# Side-chain recognition between a minibinder and a ThiS family protein

The target, a bacterial ThiS family protein: MPRITFTPHLRKHLRCDDQVVAGRTVREILDVLFAANPPLRGYLVDDQGRLRQHVAIFVGNTMIADRILQSDPVPDGGEVYIFQALSGG

The starting minibinder, 68 residues long: GLSEEEEREVLEYIRELQEALMEGNRGQRFMIDGKPLPPDEFVRQIKEKYNLNEELQEELDMYKKILQ

Predicted structure:
Amino acid sequence: MPRITFTPHLRKHLRCDDQVVAGRTVREILDVLFAANPPLRGYLVDDQGRLRQHVAIFVGNTMIADRILQSDPVPDGGEVYIFQALSGG
Amino acid sequence: GLSEEEEREVLEYIRELQEALMEGNRGQRFMIDGKPLPPDEFVRQIKEKYNLNEELQEELDMYKKILQ
Repeated sequence: MPRITFTPHLRKHLRCDDQVVAGRTVREILDVLFAANPPLRGYLVDDQGRLRQHVAIFVGNTMIADRILQSDPVPDGGEVYIFQALSGG
Repeated sequence: GLSEEEEREVLEYIRELQEALMEGNRGQRFMIDGKPLPPDEFVRQIKEKYNLNEELQEELDMYKKILQ
């Protein structure tokens, strides 16, 4: 199962912790996270489900390519990192 | 903790790490006191120079891990 790591700011502000989540794509993982922690949705995606401009998601050391549907594959045992970039957009 | 000035300095270092990540520049070197450093040494020297809380230390470690 993939391992999800958040920046400490997201963990503290939204009370989400690093965790292991089932899913074969980033979107599947995000849907599980949002179901368990609905406020997280508004921080990561807009009302159309697109990844917000300042949000970065990495699978290993590669930033995801599909910001619209987050269809990027995640290997079993893969690492997923989620953070908000500081630069204004 | 950090003074307001030190906090600004640390946040700018974080911005540099994040920019390298988002641009895909894994070979980037980072400057402290005019000395170009790889990500692991850059994070180490930030931790030595500033009295960082656990949260900031963990954040820096995360960026370092992705850049390796």

The target offered a largely hydrophobic sheet face (A56, F58, Y81, F83), bordered by a helix bearing P8, R11 and K12 and by a tail containing L86. Binder helix 1 lay against the sheet and tail, while helix 3 reached from the sheet to the basic residues. Every structure and binding outcome described here was computed rather than measured.

Each trial mutated the best design so far, called the template, and mutations were carried forward only where stated.

## 1. R26L

Binder loop residue R26 only grazed target N61. In predicted binding, R26L against the template was a tie. Leucine made similarly marginal contact, suggesting that the arginine's charge contributed little.

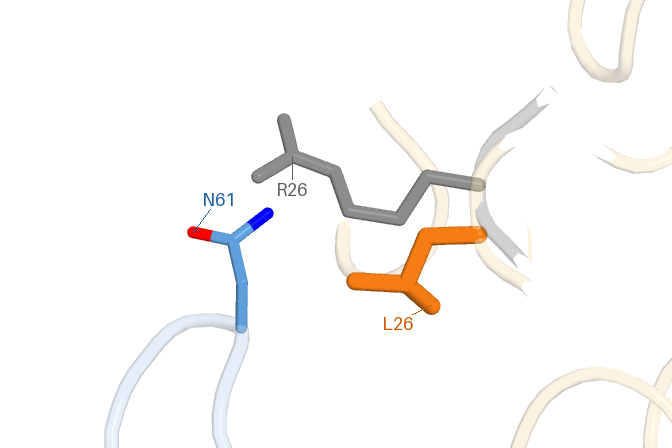
R26L beside target N61, with the old side chain gray, the new one orange and the target blue. These views use one predicted model apiece and draw its polar contacts as dashes; the text goes by what most predictions agree on, which may be fewer bonds.

## 2. M62F

M62, on binder helix 3, rested against target T5, T7, Y81 and F83. Set against the template, M62F showed far superior predicted binding and became the new template. Phenylalanine kept those partners and added target F6, while binder E58 and K65 gained packing against target P8 and Y81, respectively. A broad, rigid ring probably filled this aromatic-lined surface better than flexible methionine.

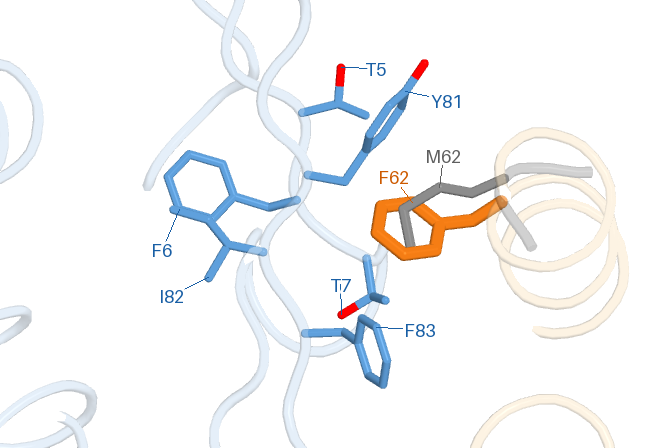
M62F among target T5, F6, T7, Y81, I82 and F83.

## 3. E59A/K65D

Binder E59 touched target P8, and binder K65 lay against target Y81. The double mutant looked like a large step backward in the predictions. A59 still reached the proline, but D65 scarcely met the tyrosine. Lost charge at 59 or lost reach at 65 could have been responsible.

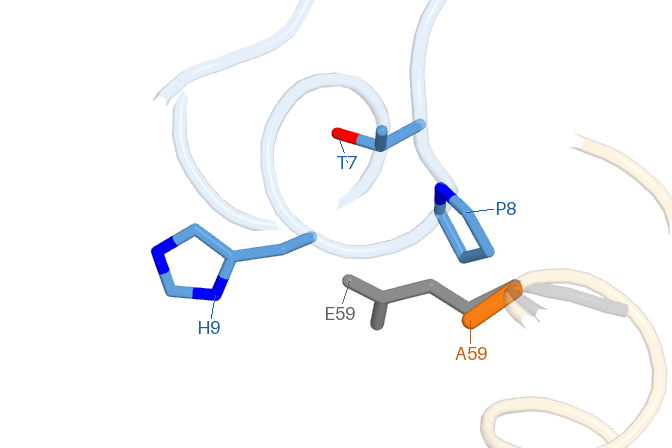
E59A with target T7, P8 and H9.

## 4. R26T/E58K

In the template, R26 packed against target N61, while E58 touched target P8 and formed a salt bridge with target R11. With R26T/E58K included, the binder was predicted to fall far short of the template. T26 had no stable contact, and K58 put a positive charge beside target R11. Repulsion was a likely cause, though its effect was not isolated.

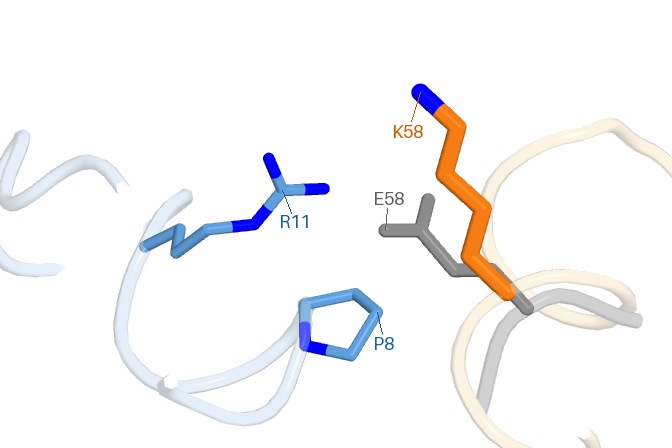
E58K with target P8 and R11.

## 5. Q18R/E59Q

Binder Q18 packed against target F83 and A85 and hydrogen-bonded to the target backbone at Q84 and L86; binder E59 touched target P8. Between Q18R/E59Q and the template, the predicted advantage went to the template. R18 kept the packing but bonded instead to the backbone of target G89, and binder I14 and L21 lost contact with target L86 and F83, respectively. The longer arginine may have unsettled helix 1, although E59Q could also explain the decline.

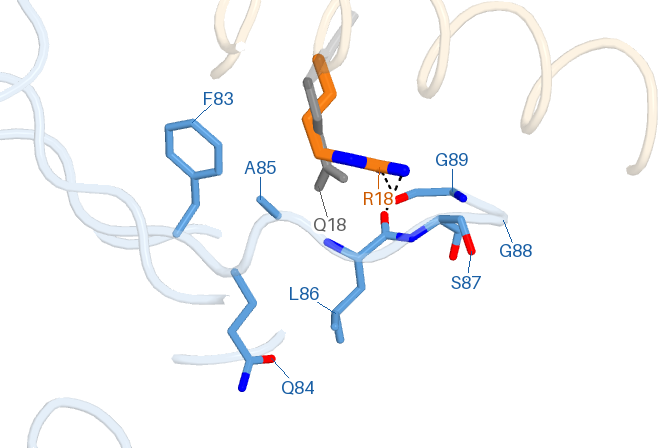
Q18R along target residues F83 to G89.

## 6. R15Y/I66Y

Binder R15 brushed target L86 and S87. Binder I66 sat against target F58 and Y81, its backbone hydrogen-bonded to target N61. The variant's computed binding proved far inferior to the template's. It could not be placed reliably, so crowding by the larger Y66 remained a conjecture.

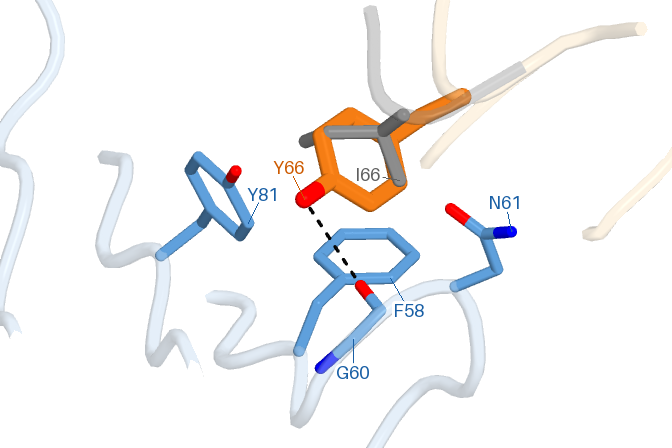
I66Y with target F58, G60, N61 and Y81.

## 7. L11M/R26L

Binder L11 skimmed target L86, and binder R26 leaned on target N61. As modelled, L11M/R26L looked like a wash. M11 packed against target L86 and L26 kept the loop contact, suggesting that extra packing at this edge was worth little.

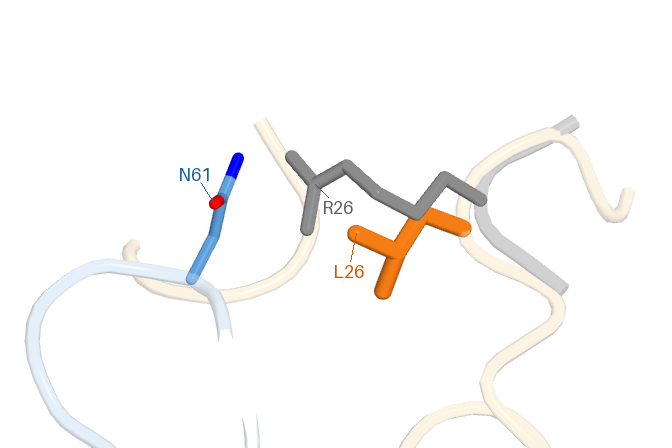
R26L next to target N61.

## 8. Q18I

Binder Q18 combined packing on target F83 and A85 with hydrogen bonds to the target backbone. With Q18I in place, the binder was expected to underperform the template by a wide margin. No dependable binding geometry emerged. Isoleucine branches near the backbone and has no amide, so it probably could not reproduce glutamine's reach or hydrogen bonding.

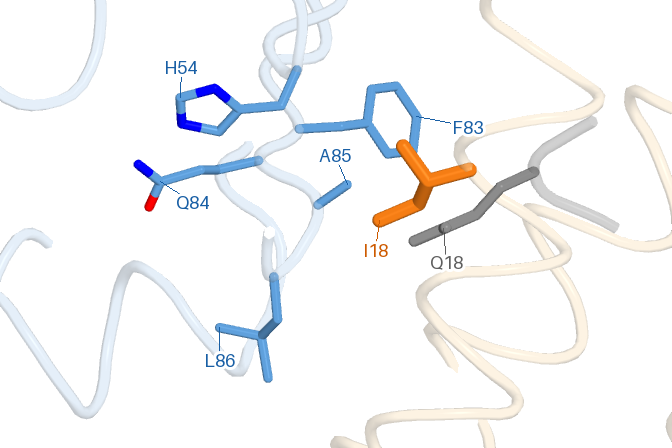
Q18I with target H54 and F83 to L86.

## 9. E55P

E55, in binder helix 3, rested on target P8. For E55P versus the template, the predicted advantage lay heavily with the template. The variant's position on the target was uncertain. Proline lacks a backbone amide hydrogen and may have distorted the helix, besides removing a negative charge near target K12.

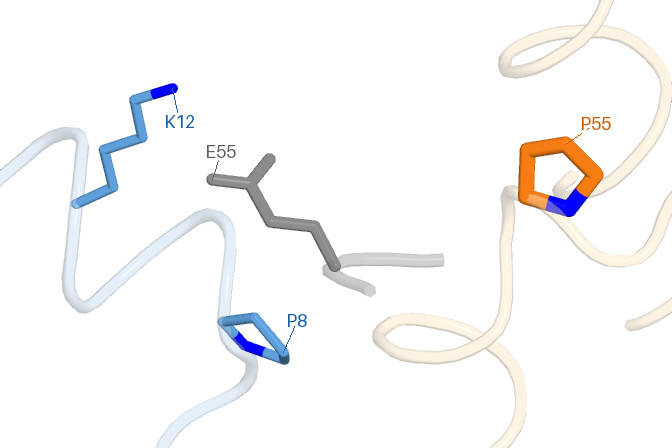
E55P overlaid on the template's pose, with target P8 and K12.

## 10. M22E/I66V

Binder M22 lay among target A56, M63, F83 and A85, and binder I66 met target F58 and Y81. Compared with the template, M22E/I66V was far inferior in predicted binding. No convincing complex was obtained. Burying a carboxylate in a nonpolar patch was probably costly, but shortening residue 66 may also have mattered.

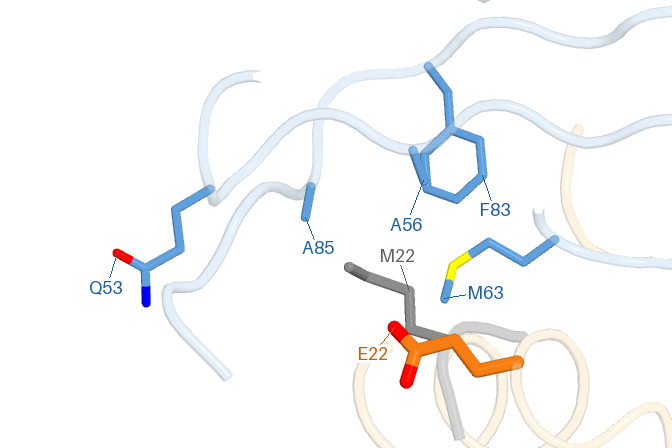
M22E with target Q53, A56, M63, F83 and A85.

## 11. Y13A/Y63V

Binder Y13 had no lasting target contact, whereas binder Y63 touched target T7 and F83. In the calculations, this mutant looked like a major setback. Neither new residue engaged the target. Binder Q18 lost its hydrogen bond to target Q84, although binder R26 gained one to the backbone of target N61. Valine was probably too short, and Y13A might also have disturbed the binder's fold.

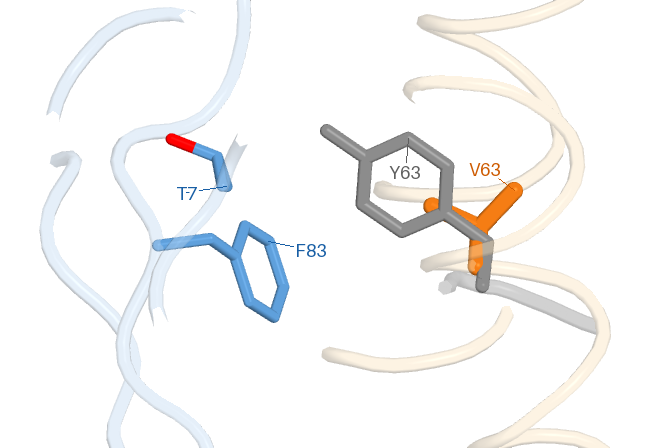
Y63V with target T7 and F83.

## 12. L21I/F62H

Binder L21 contacted target F58 and F83, and binder F62 covered target T5 to T7, Y81 and F83. A binder carrying L21I/F62H was predicted to trail far behind the template. Its contacts could not be assigned with confidence. Histidine's smaller, polar ring may have suited the surface poorly, or isoleucine's branching may have spoiled the fit.

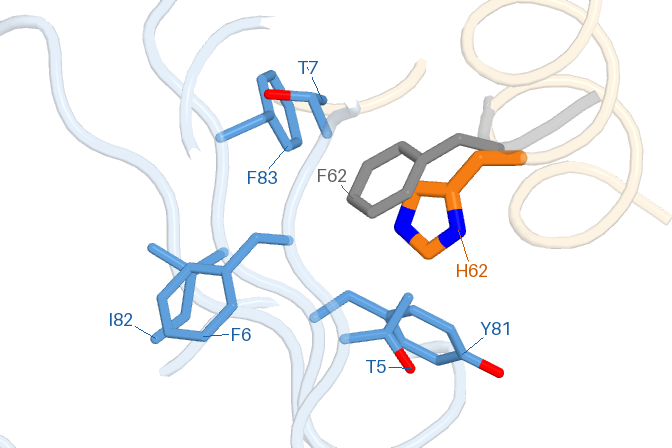
F62H overlaid on the template's pose, with target T5 to T7 and Y81 to F83.

## 13. K65I

Binder K65 lay along target Y81. K65I against the template came out as a predicted draw. Isoleucine preserved that contact, which suggested that lysine served here mainly through its hydrocarbon stem.

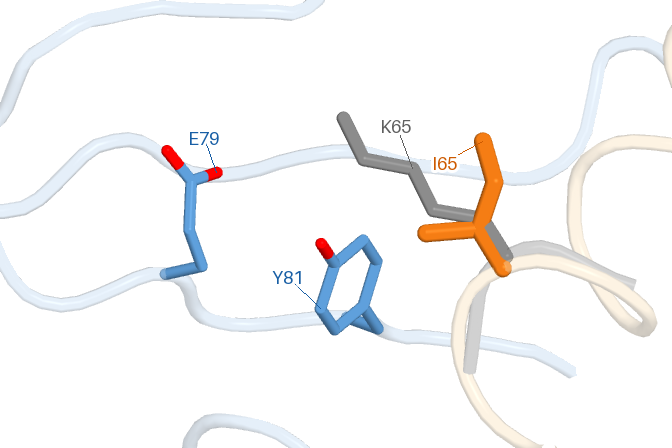
K65I with target E79 and Y81.

## 14. E55H

Binder E55 packed against target P8. Set beside the template, the E55H variant showed inferior computed binding. Histidine made only glancing contact with target P8 and K12. Looser packing and the loss of an acid near the lysine were plausible causes.

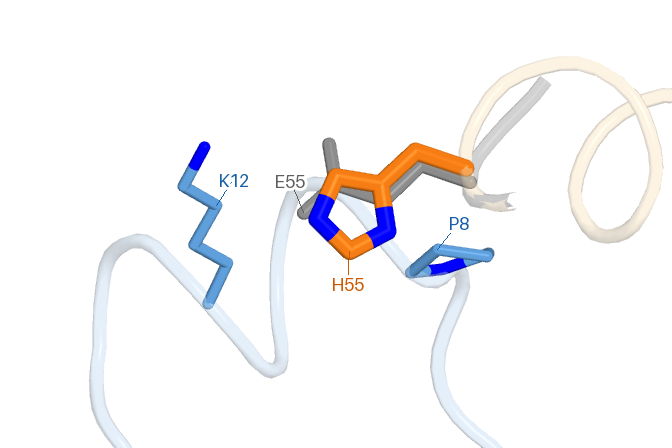
E55H with target P8 and K12.

## 15. E55D/L67F

Binder E55 touched target P8, while binder L67 had no persistent target partner. The E55D/L67F mutant looked like an improvement in predicted binding and became the template, retaining M62F. D55 kept the proline contact and added packing and a salt bridge with target K12. Contact with target F83 was gained by binder I66 and lost by binder L21. The shorter acid may have met the lysine more favorably, but F67, though still off the interface, could have acted indirectly.

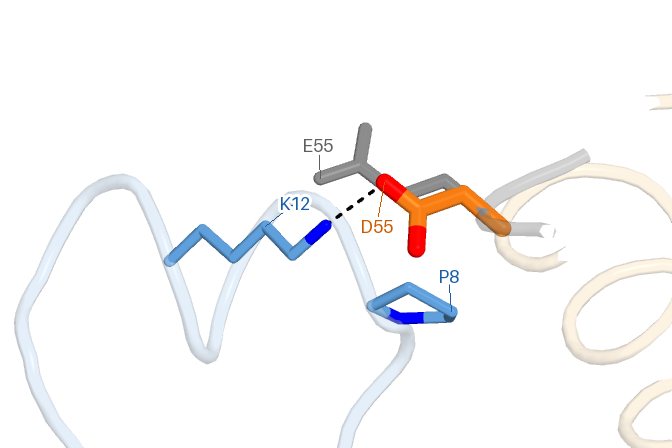
E55D with target P8 and K12.

## 16. M22E/F62K

Binder M22 covered the patch around target A56, binder F62 that around target F6, and both touched target F83. With M22E/F62K included, binding was expected to fall far below the template's. The models gave no trustworthy arrangement. Both mutations put charges at largely nonpolar contacts, where shedding water would probably be expensive.

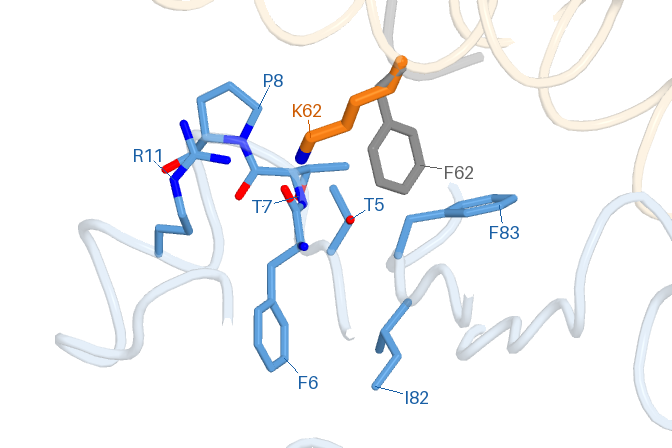
F62K overlaid on the template's pose, with target T5 to P8, R11, I82 and F83.

## 17. E59Q

Binder E59 sat against target P8. For E59Q versus the template, the prediction strongly favored the template. Q59 still touched the proline, but binder D55 no longer did, and binder Q18 gained packing on target L86. These small shifts hardly explained so large a loss. Since every variant that neutralized E59 fared worse, longer-range attraction to the target's basic helix may have mattered.

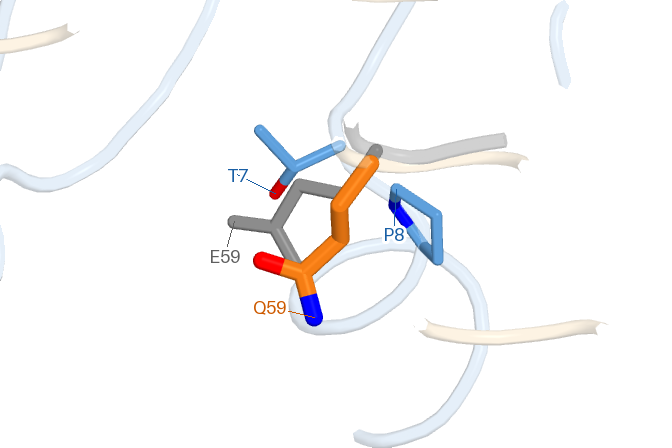
E59Q with target T7 and P8.

## 18. Q18Y

Binder Q18 still bonded to the target backbone at Q84 and L86 and rested on target F83 and A85. Against the template, Q18Y was found far inferior in modelled binding. No reliable placement resulted. As with arginine and isoleucine, the likely difficulty was replacing an amide that fitted this stretch of backbone.

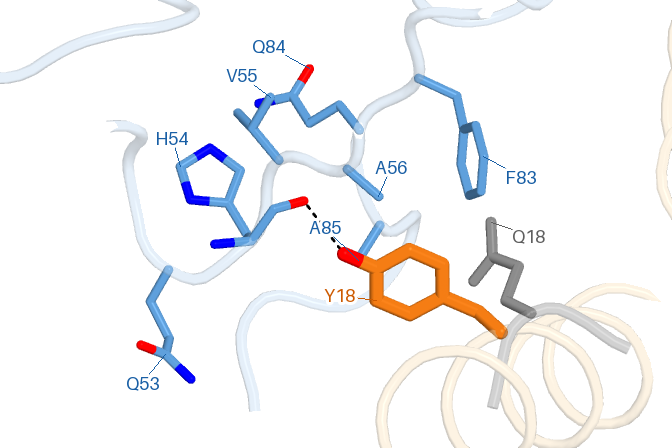
Q18Y with target Q53 to A56 and F83 to A85.

## 19. Y63F/K65L

Binder Y63 contacted target F83, and binder K65 contacted target Y81. The Y63F/K65L mutant looked like a long step backward in predicted binding. F63 packed against target T7 and F83, while L65 lost steady contact. The missing hydroxyl or the lost packing at 65, which isoleucine had preserved, might have been responsible, but the contacts did not settle which.

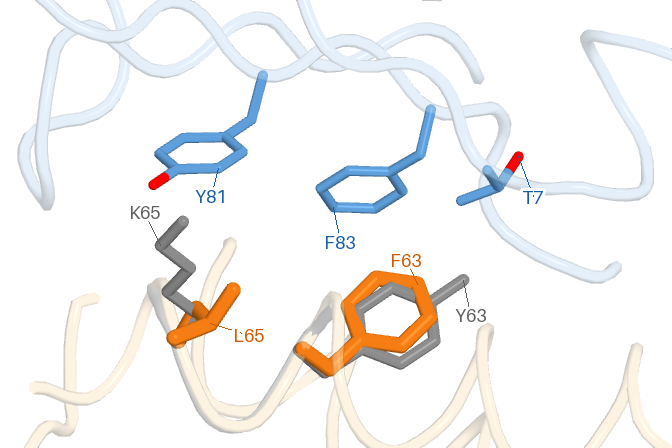
Y63F/K65L with target T7, Y81 and F83.

## The final design and what the target wants

The best design, M62F/E55D/L67F, was predicted to bind far better than the starting one.

Its sequence: GLSEEEEREVLEYIRELQEALMEGNRGQRFMIDGKPLPPDEFVRQIKEKYNLNEDLQEELDFYKKIFQ

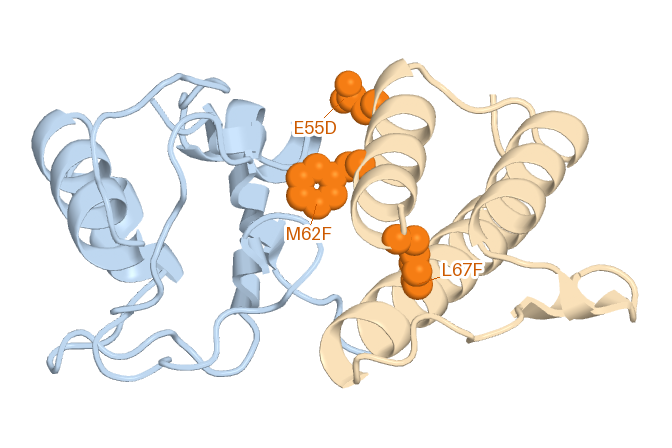
The final complex, with the target pale blue, the binder pale orange and the side chains changed by M62F/E55D/L67F as orange spheres.

The predictions favored a hydrophobic center over the target's sheet, with phenylalanine at binder position 62 as the one gain traceable to a single mutation. Binder L21, M22, Y63 and I66 completed that surface, although they were mutated only in pairs of changes. On one side, the models preferred glutamine at binder position 18, bonded to the backbone of target Q84 and L86. On the other, they preferred acids at binder positions 55, 58 and 59 around target P8, with salt bridges from D55 to target K12 and from E58 to target R11.

The binder's edges were more tolerant, accepting methionine at 11, leucine at 26 and isoleucine at 65 without predicted gain. The predictions argued against replacing Q18, neutralizing E59 and placing proline or histidine at 55. On the less direct evidence of paired mutations, they also disfavored polar or charged groups in the hydrophobic center, resized side chains at 63 or 66, and a positive charge facing target R11.